Student: The target is large ribosomal subunit protein uL29 from Gammaproteobacteria, and the binder is an antibody Fv.

Target sequence: MLAKEIREKSVKELITLLDETSIEYFKLKMQLTTGQLPTHRQVRESRKNIALIKTIINEKRLADGTE

Starting design: VH: QVQLVQSGSELKKPGASVRISCKASGYTYDDDLMNWVRQAPGQGLEWMGWILIFVEVSTYAQAFTGRFVFSLDTSVNTAYLQINSLEAGDTAVYYCARYSFSPHGRWEYWGQGTLVTVSS VL: QSALTQPPSASGSPGQSVTISCTGTSSDIGGFNYVSWYQQHPGSAPKLIIYEVSKRPSGVPDRFSGSKSGNTASLTVSGLQAEDEADYYCSSVDTKMRFVFGGGTKLTVL

Computed backbone of the complex, before any changes:
Amino acid sequence: MLAKEIREKSVKELITLLDETSIEYFKLKMQLTTGQLPTHRQVRESRKNIALIKTIINEKRLADGTE
Amino acid sequence: QVQLVQSGSELKKPGASVRISCKASGYTYDDDLMNWVRQAPGQGLEWMGWILIFVEVSTYAQAFTGRFVFSLDTSVNTAYLQINSLEAGDTAVYYCARYSFSPHGRWEYWGQGTLVTVSS
Amino acid sequence: QSALTQPPSASGSPGQSVTISCTGTSSDIGGFNYVSWYQQHPGSAPKLIIYEVSKRPSGVPDRFSGSKSGNTASLTVSGLQAEDEADYYCSSVDTKMRFVFGGGTKLTVL
Repeated sequence: MLAKEIREKSVKELITLLDETSIEYFKLKMQLTTGQLPTHRQVRESRKNIALIKTIINEKRLADGTE
Repeated sequence: QVQLVQSGSELKKPGASVRISCKASGYTYDDDLMNWVRQAPGQGLEWMGWILIFVEVSTYAQAFTGRFVFSLDTSVNTAYLQINSLEAGDTAVYYCARYSFSPHGRWEYWGQGTLVTVSS
Repeated sequence: QSALTQPPSASGSPGQSVTISCTGTSSDIGGFNYVSWYQQHPGSAPKLIIYEVSKRPSGVPDRFSGSKSGNTASLTVSGLQAEDEADYYCSSVDTKMRFVFGGGTKLTVL
């Protein structure tokens, strides 16, 4: 998911997306350990998306506080 | 070998707060999750939620939204459970349980438990 | 009210086998191969004895075995010994990757 797409969402939408993406990350980790077919790349990309969403939430909160 | 050591038992009055610590040793992976589990006296195990360690993102069971807060201090490999506005019904043993995943298995480690007693 | 149903008690004599059931739904036990079983002695933390339905962690005797069929998981303890007297809990994940526990079964060795 691109940073531009994430930045277009409200803080409320991003909190929901963060929860959903975190649940998906755990599901991918579980599938990887049970021999199901997510790749290590899929797990890494999911982890990266979680970190990016959290960063952008913080950016938006700071921007709202400075206006 | 991973070991989870929890803080000692607590005696609190209703309305107070408590913070339980859960320190991990012998391990450094950041892709694990930490579960918190409650067991009231004479009762079964109750899942409270989990926290993803690498980003400090929490998921709570519905009964534990509000007064219960998970947090981390990764610089000292410690997870925390804070319980605010304590009630008599919060009297229980609280466990941390760390789940680690590998290609060939699941590593699971439990803390020894922390008794919180809420009494007037 | 746990999401998973276990009998509240079970019993057997030394050397016998006992099976403990754990019934859920298609959204947890039926939908995932992620059933775990825990043993808990009085005053102690739970100990994982079965994971991923039927796998044993290192150090768990092979007289503990797990299985599932449809929405019901089973733990079988064969060759019962006095130290097997404990509370036993099943767990699974649901479609939201939340953990759910059974209500527990007190196993008595007669």

How do they sit together?

Tutor: Every structure and binding effect here is computed, and nothing is measured. HC and LC mark the binder's heavy and light chains, each numbered sequentially; residues without a chain label are the target's.

The Fv lies against helices. HC L33, HC W50, HC F101, LC M97 and LC F99 surround F26. The second heavy-chain loop reaches L18, S22, Y25 and I50, while the light chain covers M30. HC D30 and HC D31 form salt bridges with R47 and K29, respectively.

Student: HC V57 rests against L18. Tell me plainly whether the substitution HC V57W is predicted to help or harm binding.

Tutor: It helps. Tryptophan keeps L18, reaches I15 and D19, and hydrogen-bonds to D19. Its broad ring probably covers surface that valine cannot, while offering an NH to the acid. This candidate becomes the reference, the best design so far, against which we compare.

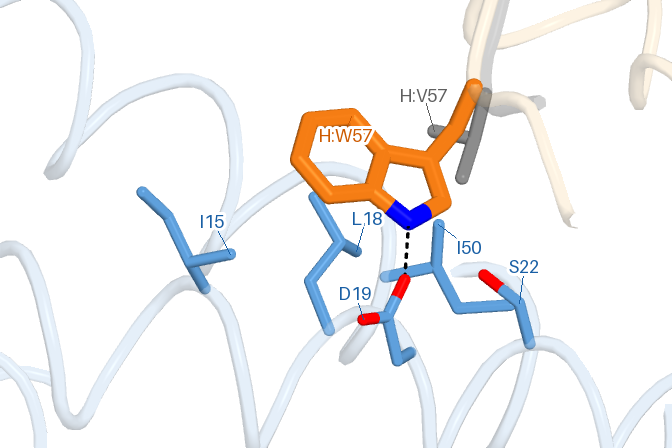
HC V57W near I15, L18, D19, S22 and I50, with the old side chain gray, the new one orange and target residues blue. In every panel, a dashed line is a polar contact in that particular model; the description keeps to bonds found in a majority of the models.

Student: HC D31 pairs with K29, HC L52 lies against Y25, LC N33 has no stable contact, and LC E52 meets T34. Should HC D31E + HC L52F + LC N33T + LC E52S be avoided?

Tutor: Yes, predicted binding drops sharply. HC E31 bridges K29 and R47 and hydrogen-bonds to Y25, HC F52 stays on Y25, LC T33 grazes T34, and LC S52 loses contact. Meanwhile HC F54 leaves I50 and HC F101 leaves T33. Lost packing may outweigh the polar gains, but no single substitution can be blamed.

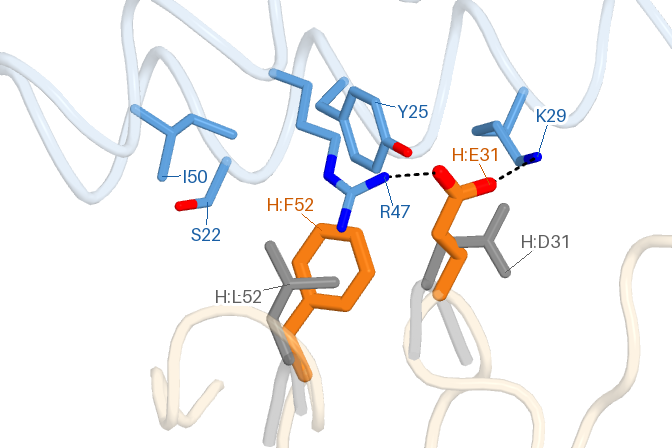
HC D31E + HC L52F, shown with S22, Y25, K29, R47 and I50.

Student: HC S58 only brushes D19. What would you anticipate from HC S58T?

Tutor: A decline in predicted binding. Threonine makes no lasting target contact. Losing so faint a touch hardly explains the result, though a branched side chain might fit this loop poorly.

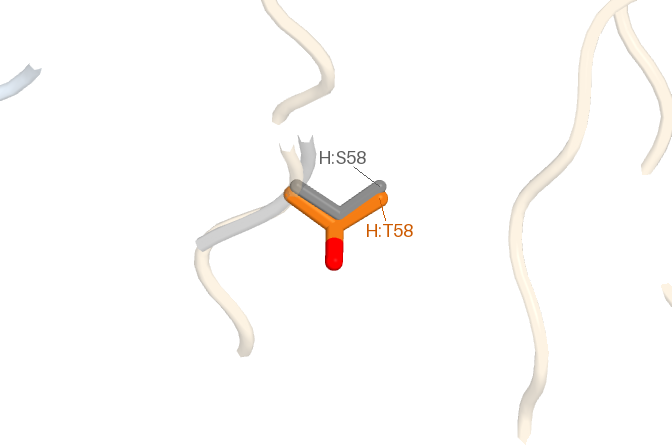
HC S58T, with no target residue near enough to draw.

Student: HC L33 sits against F26. Does HC L33F help or harm?

Tutor: It is predicted to help. Phenylalanine meets both Y25 and F26, and an aromatic ring plausibly fills the space beside them better. HC L52 also gains I50. The salt bridges rearrange, with HC D30 and HC D31 losing theirs and HC D32 taking up K29. The reference now carries HC V57W + HC L33F.

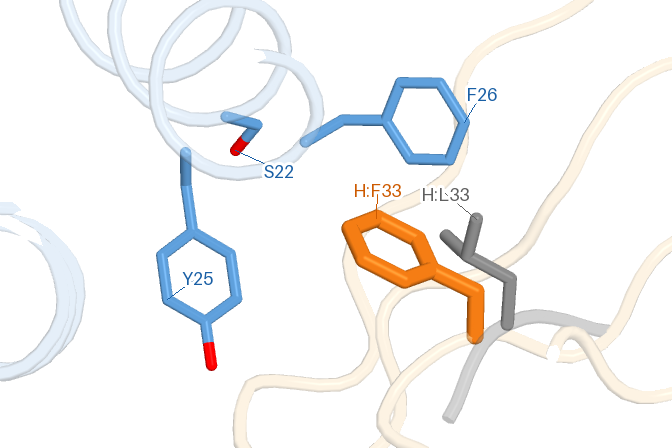
HC L33F beside S22, Y25 and F26.

Student: LC F32 has no persistent contact in this reference. Should LC F32Y be avoided?

Tutor: Not necessarily; it is neutral in the predictions. Tyrosine settles against M30, which other light-chain residues already cover, so it may add little. We keep phenylalanine.

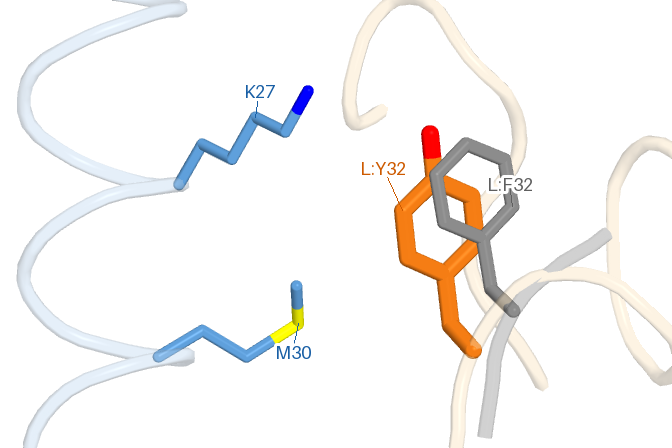
LC F32Y with K27 and M30.

Student: HC W50 leans on F26. If you tried HC W50I, what would you expect?

Tutor: A large decline in predicted binding. Isoleucine still reaches F26, but its neighbours shift: HC L52 and HC F54 both lose the target's I50, and HC F54 also loses Y25. New contacts elsewhere do not compensate. I infer that the bulky tryptophan holds this loop in position.

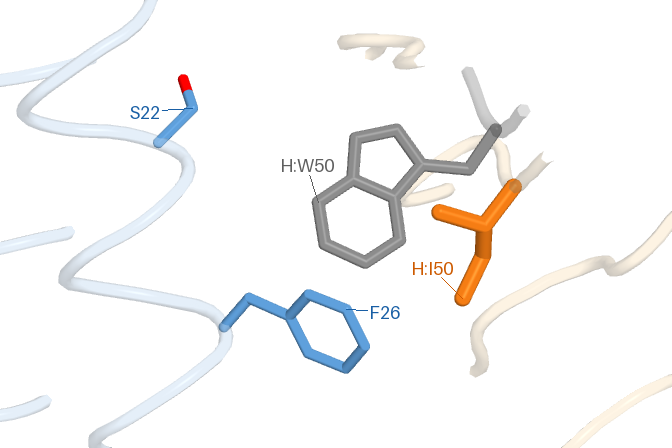
HC W50I next to S22 and F26.

Student: LC E52 now just skims T33. Plainly, does LC E52Y help or harm?

Tutor: Neither, really, by prediction. Tyrosine extends to T34 and Q36, but this polar rim apparently offers little reward for covering it. The reference stands.

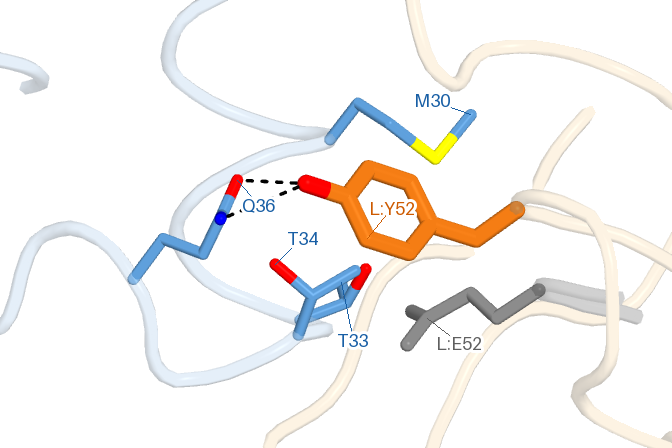
LC E52Y with M30, T33, T34 and Q36.

Student: Starting from that same glutamate and its faint touch on T33, should we avoid LC E52L?

Tutor: Not necessarily; computed binding is about the same, so it is not carried forward. Leucine lies against T34. With acidic, aromatic and aliphatic side chains faring alike, this position seems to contribute little.

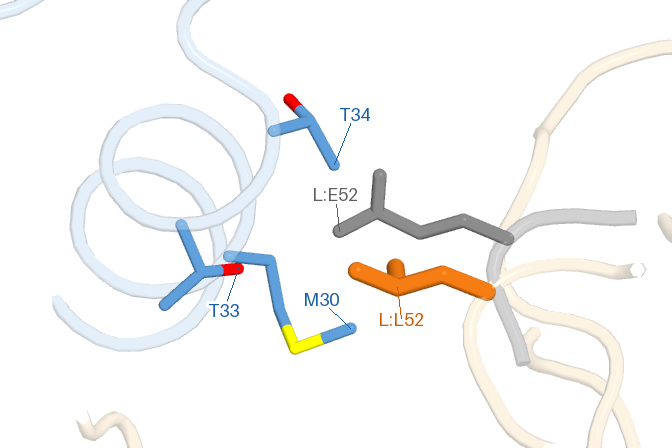
LC E52L with M30, T33 and T34.

Student: HC Y99 makes glancing contact with F26. What do you anticipate for HC Y99A?

Tutor: Essentially no predicted change. Alanine contacts nothing on the target, and HC F101 loses F26, K29 and M30, while HC W50 gains S22 and HC H104 gains K29. The gains may offset the losses, though the contacts do not settle that. Tyrosine stays.

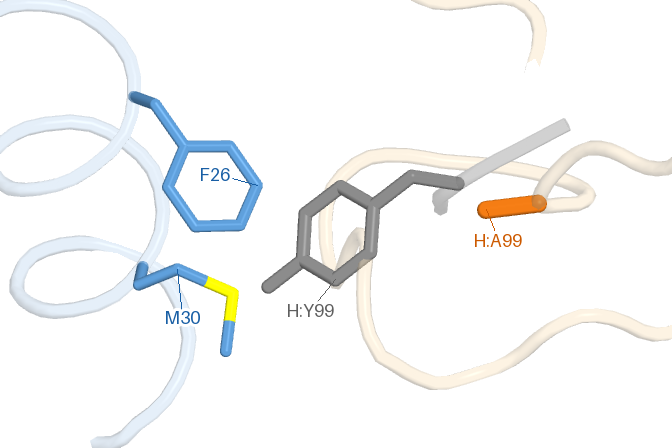
HC Y99A near F26 and M30.

Student: HC F54 nestles against Y25, R47 and I50. Is HC F54M helpful or harmful?

Tutor: Neither, in the model. Methionine keeps R47 and I50 but gives up Y25, while HC W50 gains S22 and I23, and HC T59 hydrogen-bonds to D19. A flexible hydrophobic chain seems able to replace the ring. The reference is unchanged.

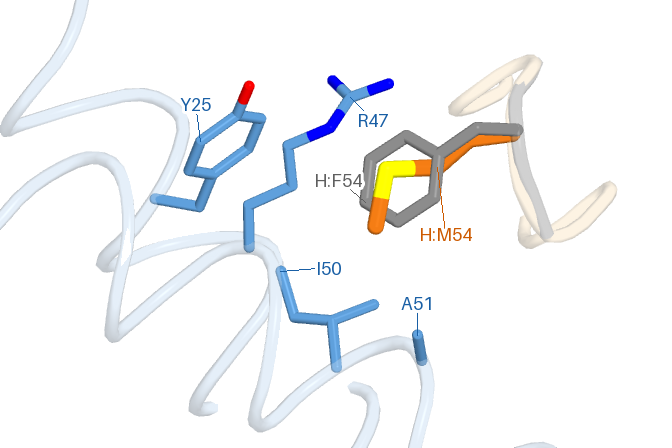
HC F54M among Y25, R47, I50 and A51.

Student: Besides that HC F54 patch, HC V55 touches I50 and K54, with a backbone hydrogen bond to K54. LC E52 skims T33, and LC F99 meets F26. Should HC F54Q + HC V55T + LC E52L + LC F99V be avoided?

Tutor: Yes, predicted binding falls steeply. The model cannot place the binder reliably, so there are no new contacts to describe. LC E52L is neutral alone, which casts suspicion on the others. Polar groups facing I50, or a smaller side chain beside F26, could be responsible.

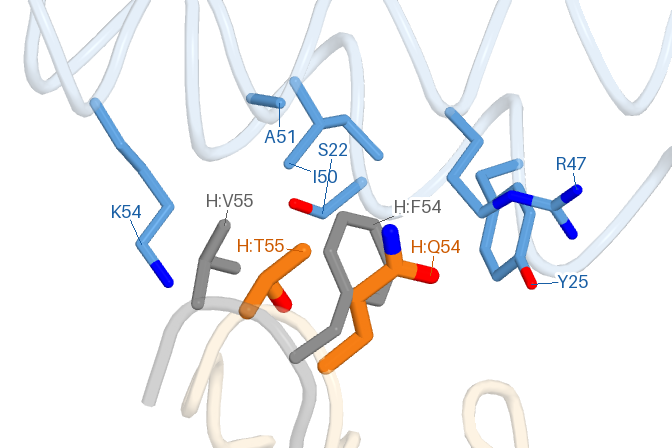
HC F54Q + HC V55T, shown with S22, Y25, R47, I50, A51 and K54.

Student: HC S58 brushes D19, while HC T59, HC G105 and HC W107 have no regular contact. What would you expect from HC S58A + HC T59I + HC G105L + HC W107L?

Tutor: An improvement in predicted binding. HC I59 lies against D19 and I23, and HC L105 against F26 and M30. HC A58 still only brushes D19, and HC L107 stays off the target. HC W50 and LC F99 lose F26. Added hydrophobic coverage is a plausible cause, although no substitution is isolated. All four enter the reference.

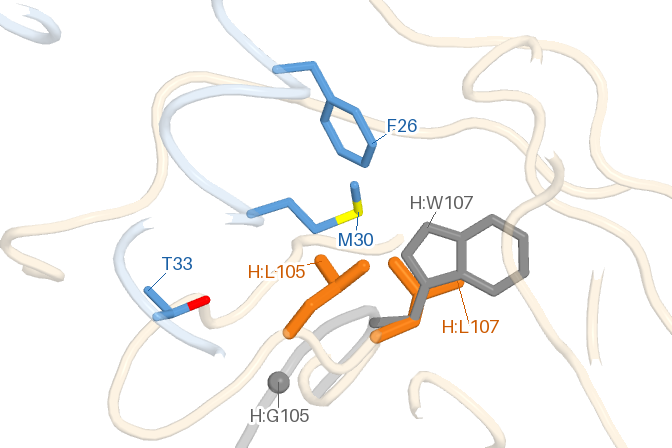
HC G105L + HC W107L, shown with F26, M30 and T33.

Student: HC L52 meets Y25 and I50. HC W57 covers I15, L18 and K54 and hydrogen-bonds to D19. HC H104 grazes T33, and LC V93 touches M30. Does HC L52W + HC W57T + HC H104Q + LC V93L help or harm?

Tutor: It harms predicted binding. HC W52 adds S22 and LC L93 adds F26, while HC Q104 loses contact. HC T57 meets D19 and S22 but lacks tryptophan's reach and hydrogen bond, and HC D32 loses its bonds to Y25 and K29. Removing the tryptophan is a reasonable suspect, given its earlier benefit, but remains unproven. We keep the reference.

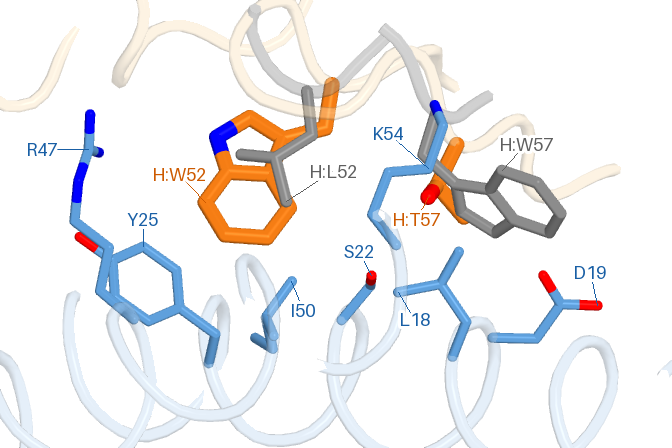
HC W57T + HC L52W, shown with L18, D19, S22, Y25, R47, I50 and K54.

Student: HC T28 has no sustained target contact. Should HC T28V be avoided?

Tutor: Not necessarily; it is predicted to be neutral. Valine is similar in size and also stays off the target, which probably explains that. Threonine remains.

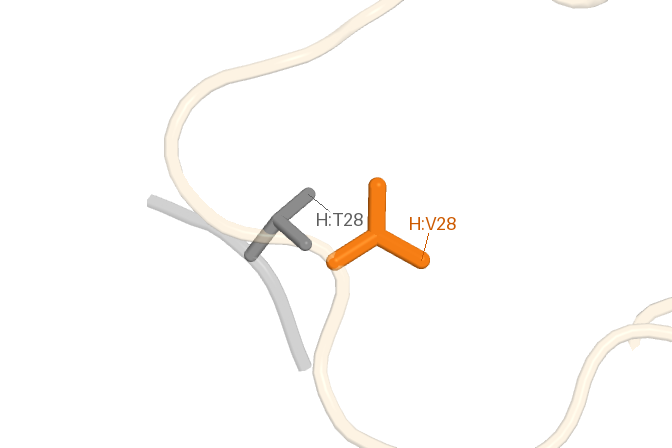
HC T28V, with no target residue within drawing range.

Student: HC V55 contacts I50, A51 and K54, and HC W57 holds I15, L18, K54 and D19. HC F101 spans F26, K29, M30 and T33, with a backbone hydrogen bond to T33. LC Y34 meets M30. What do you anticipate from HC V55I + HC W57F + HC F101W + LC Y34H?

Tutor: A large predicted decline. HC I55 trades A51 for L18, and LC H34 keeps M30. HC F57 touches L18, D19 and S22, but misses I15 and cannot donate the hydrogen bond. HC W101 retains only F26 and K29, and HC D32 again loses its bonds. Similar residues seem to fit differently here, though the blame cannot be divided.

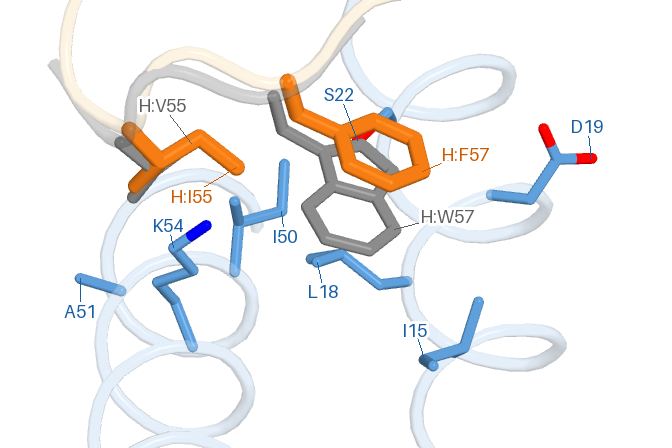
HC W57F + HC V55I, shown with I15, L18, D19, S22, I50, A51 and K54.

Student: Which design comes out best overall?

Tutor: The one with HC L33F + HC V57W + HC S58A + HC T59I + HC G105L + HC W107L. It is predicted to bind far better than the start, and its interface is modelled with confidence.

Final design: VH: QVQLVQSGSELKKPGASVRISCKASGYTYDDDFMNWVRQAPGQGLEWMGWILIFVEWAIYAQAFTGRFVFSLDTSVNTAYLQINSLEAGDTAVYYCARYSFSPHLRLEYWGQGTLVTVSS VL: QSALTQPPSASGSPGQSVTISCTGTSSDIGGFNYVSWYQQHPGSAPKLIIYEVSKRPSGVPDRFSGSKSGNTASLTVSGLQAEDEADYYCSSVDTKMRFVFGGGTKLTVL

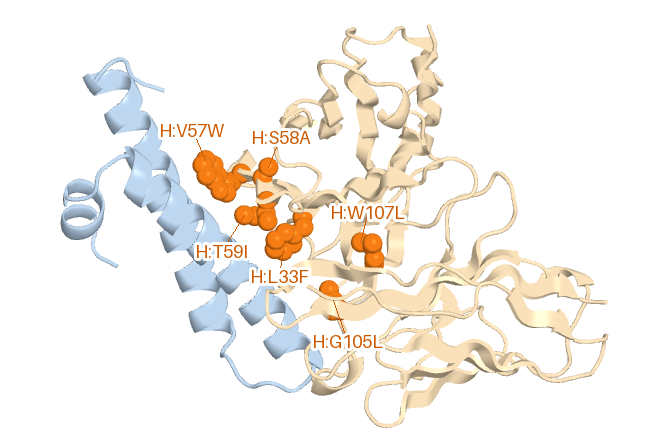
The whole final complex, with the target pale blue, the binder pale orange and side chains differing from the start as orange spheres.

Student: So what does this target want from a binder?

Tutor: The predictions favor hydrophobic coverage of Y25, F26 and M30, with aromatic rings at HC 33 and HC 101, supported by LC M97. They favor tryptophan at HC 57, covering I15 and L18 while bonding to D19, and retaining HC W50. Toward the target's I50, they favor leucine at HC 52, phenylalanine or methionine at HC 54, and valine at HC 55. HC I59 and HC L105 extend the coverage, with support only as part of a group, and the acidic HC D32 complements K29 and R47.

They argue against isoleucine at HC 50 and threonine at HC 58. Less certainly, they disfavor replacing HC W57, enlarging HC L52, or making HC 54 and HC 55 polar. Extra contacts from LC 32 or LC 52 bring little predicted benefit.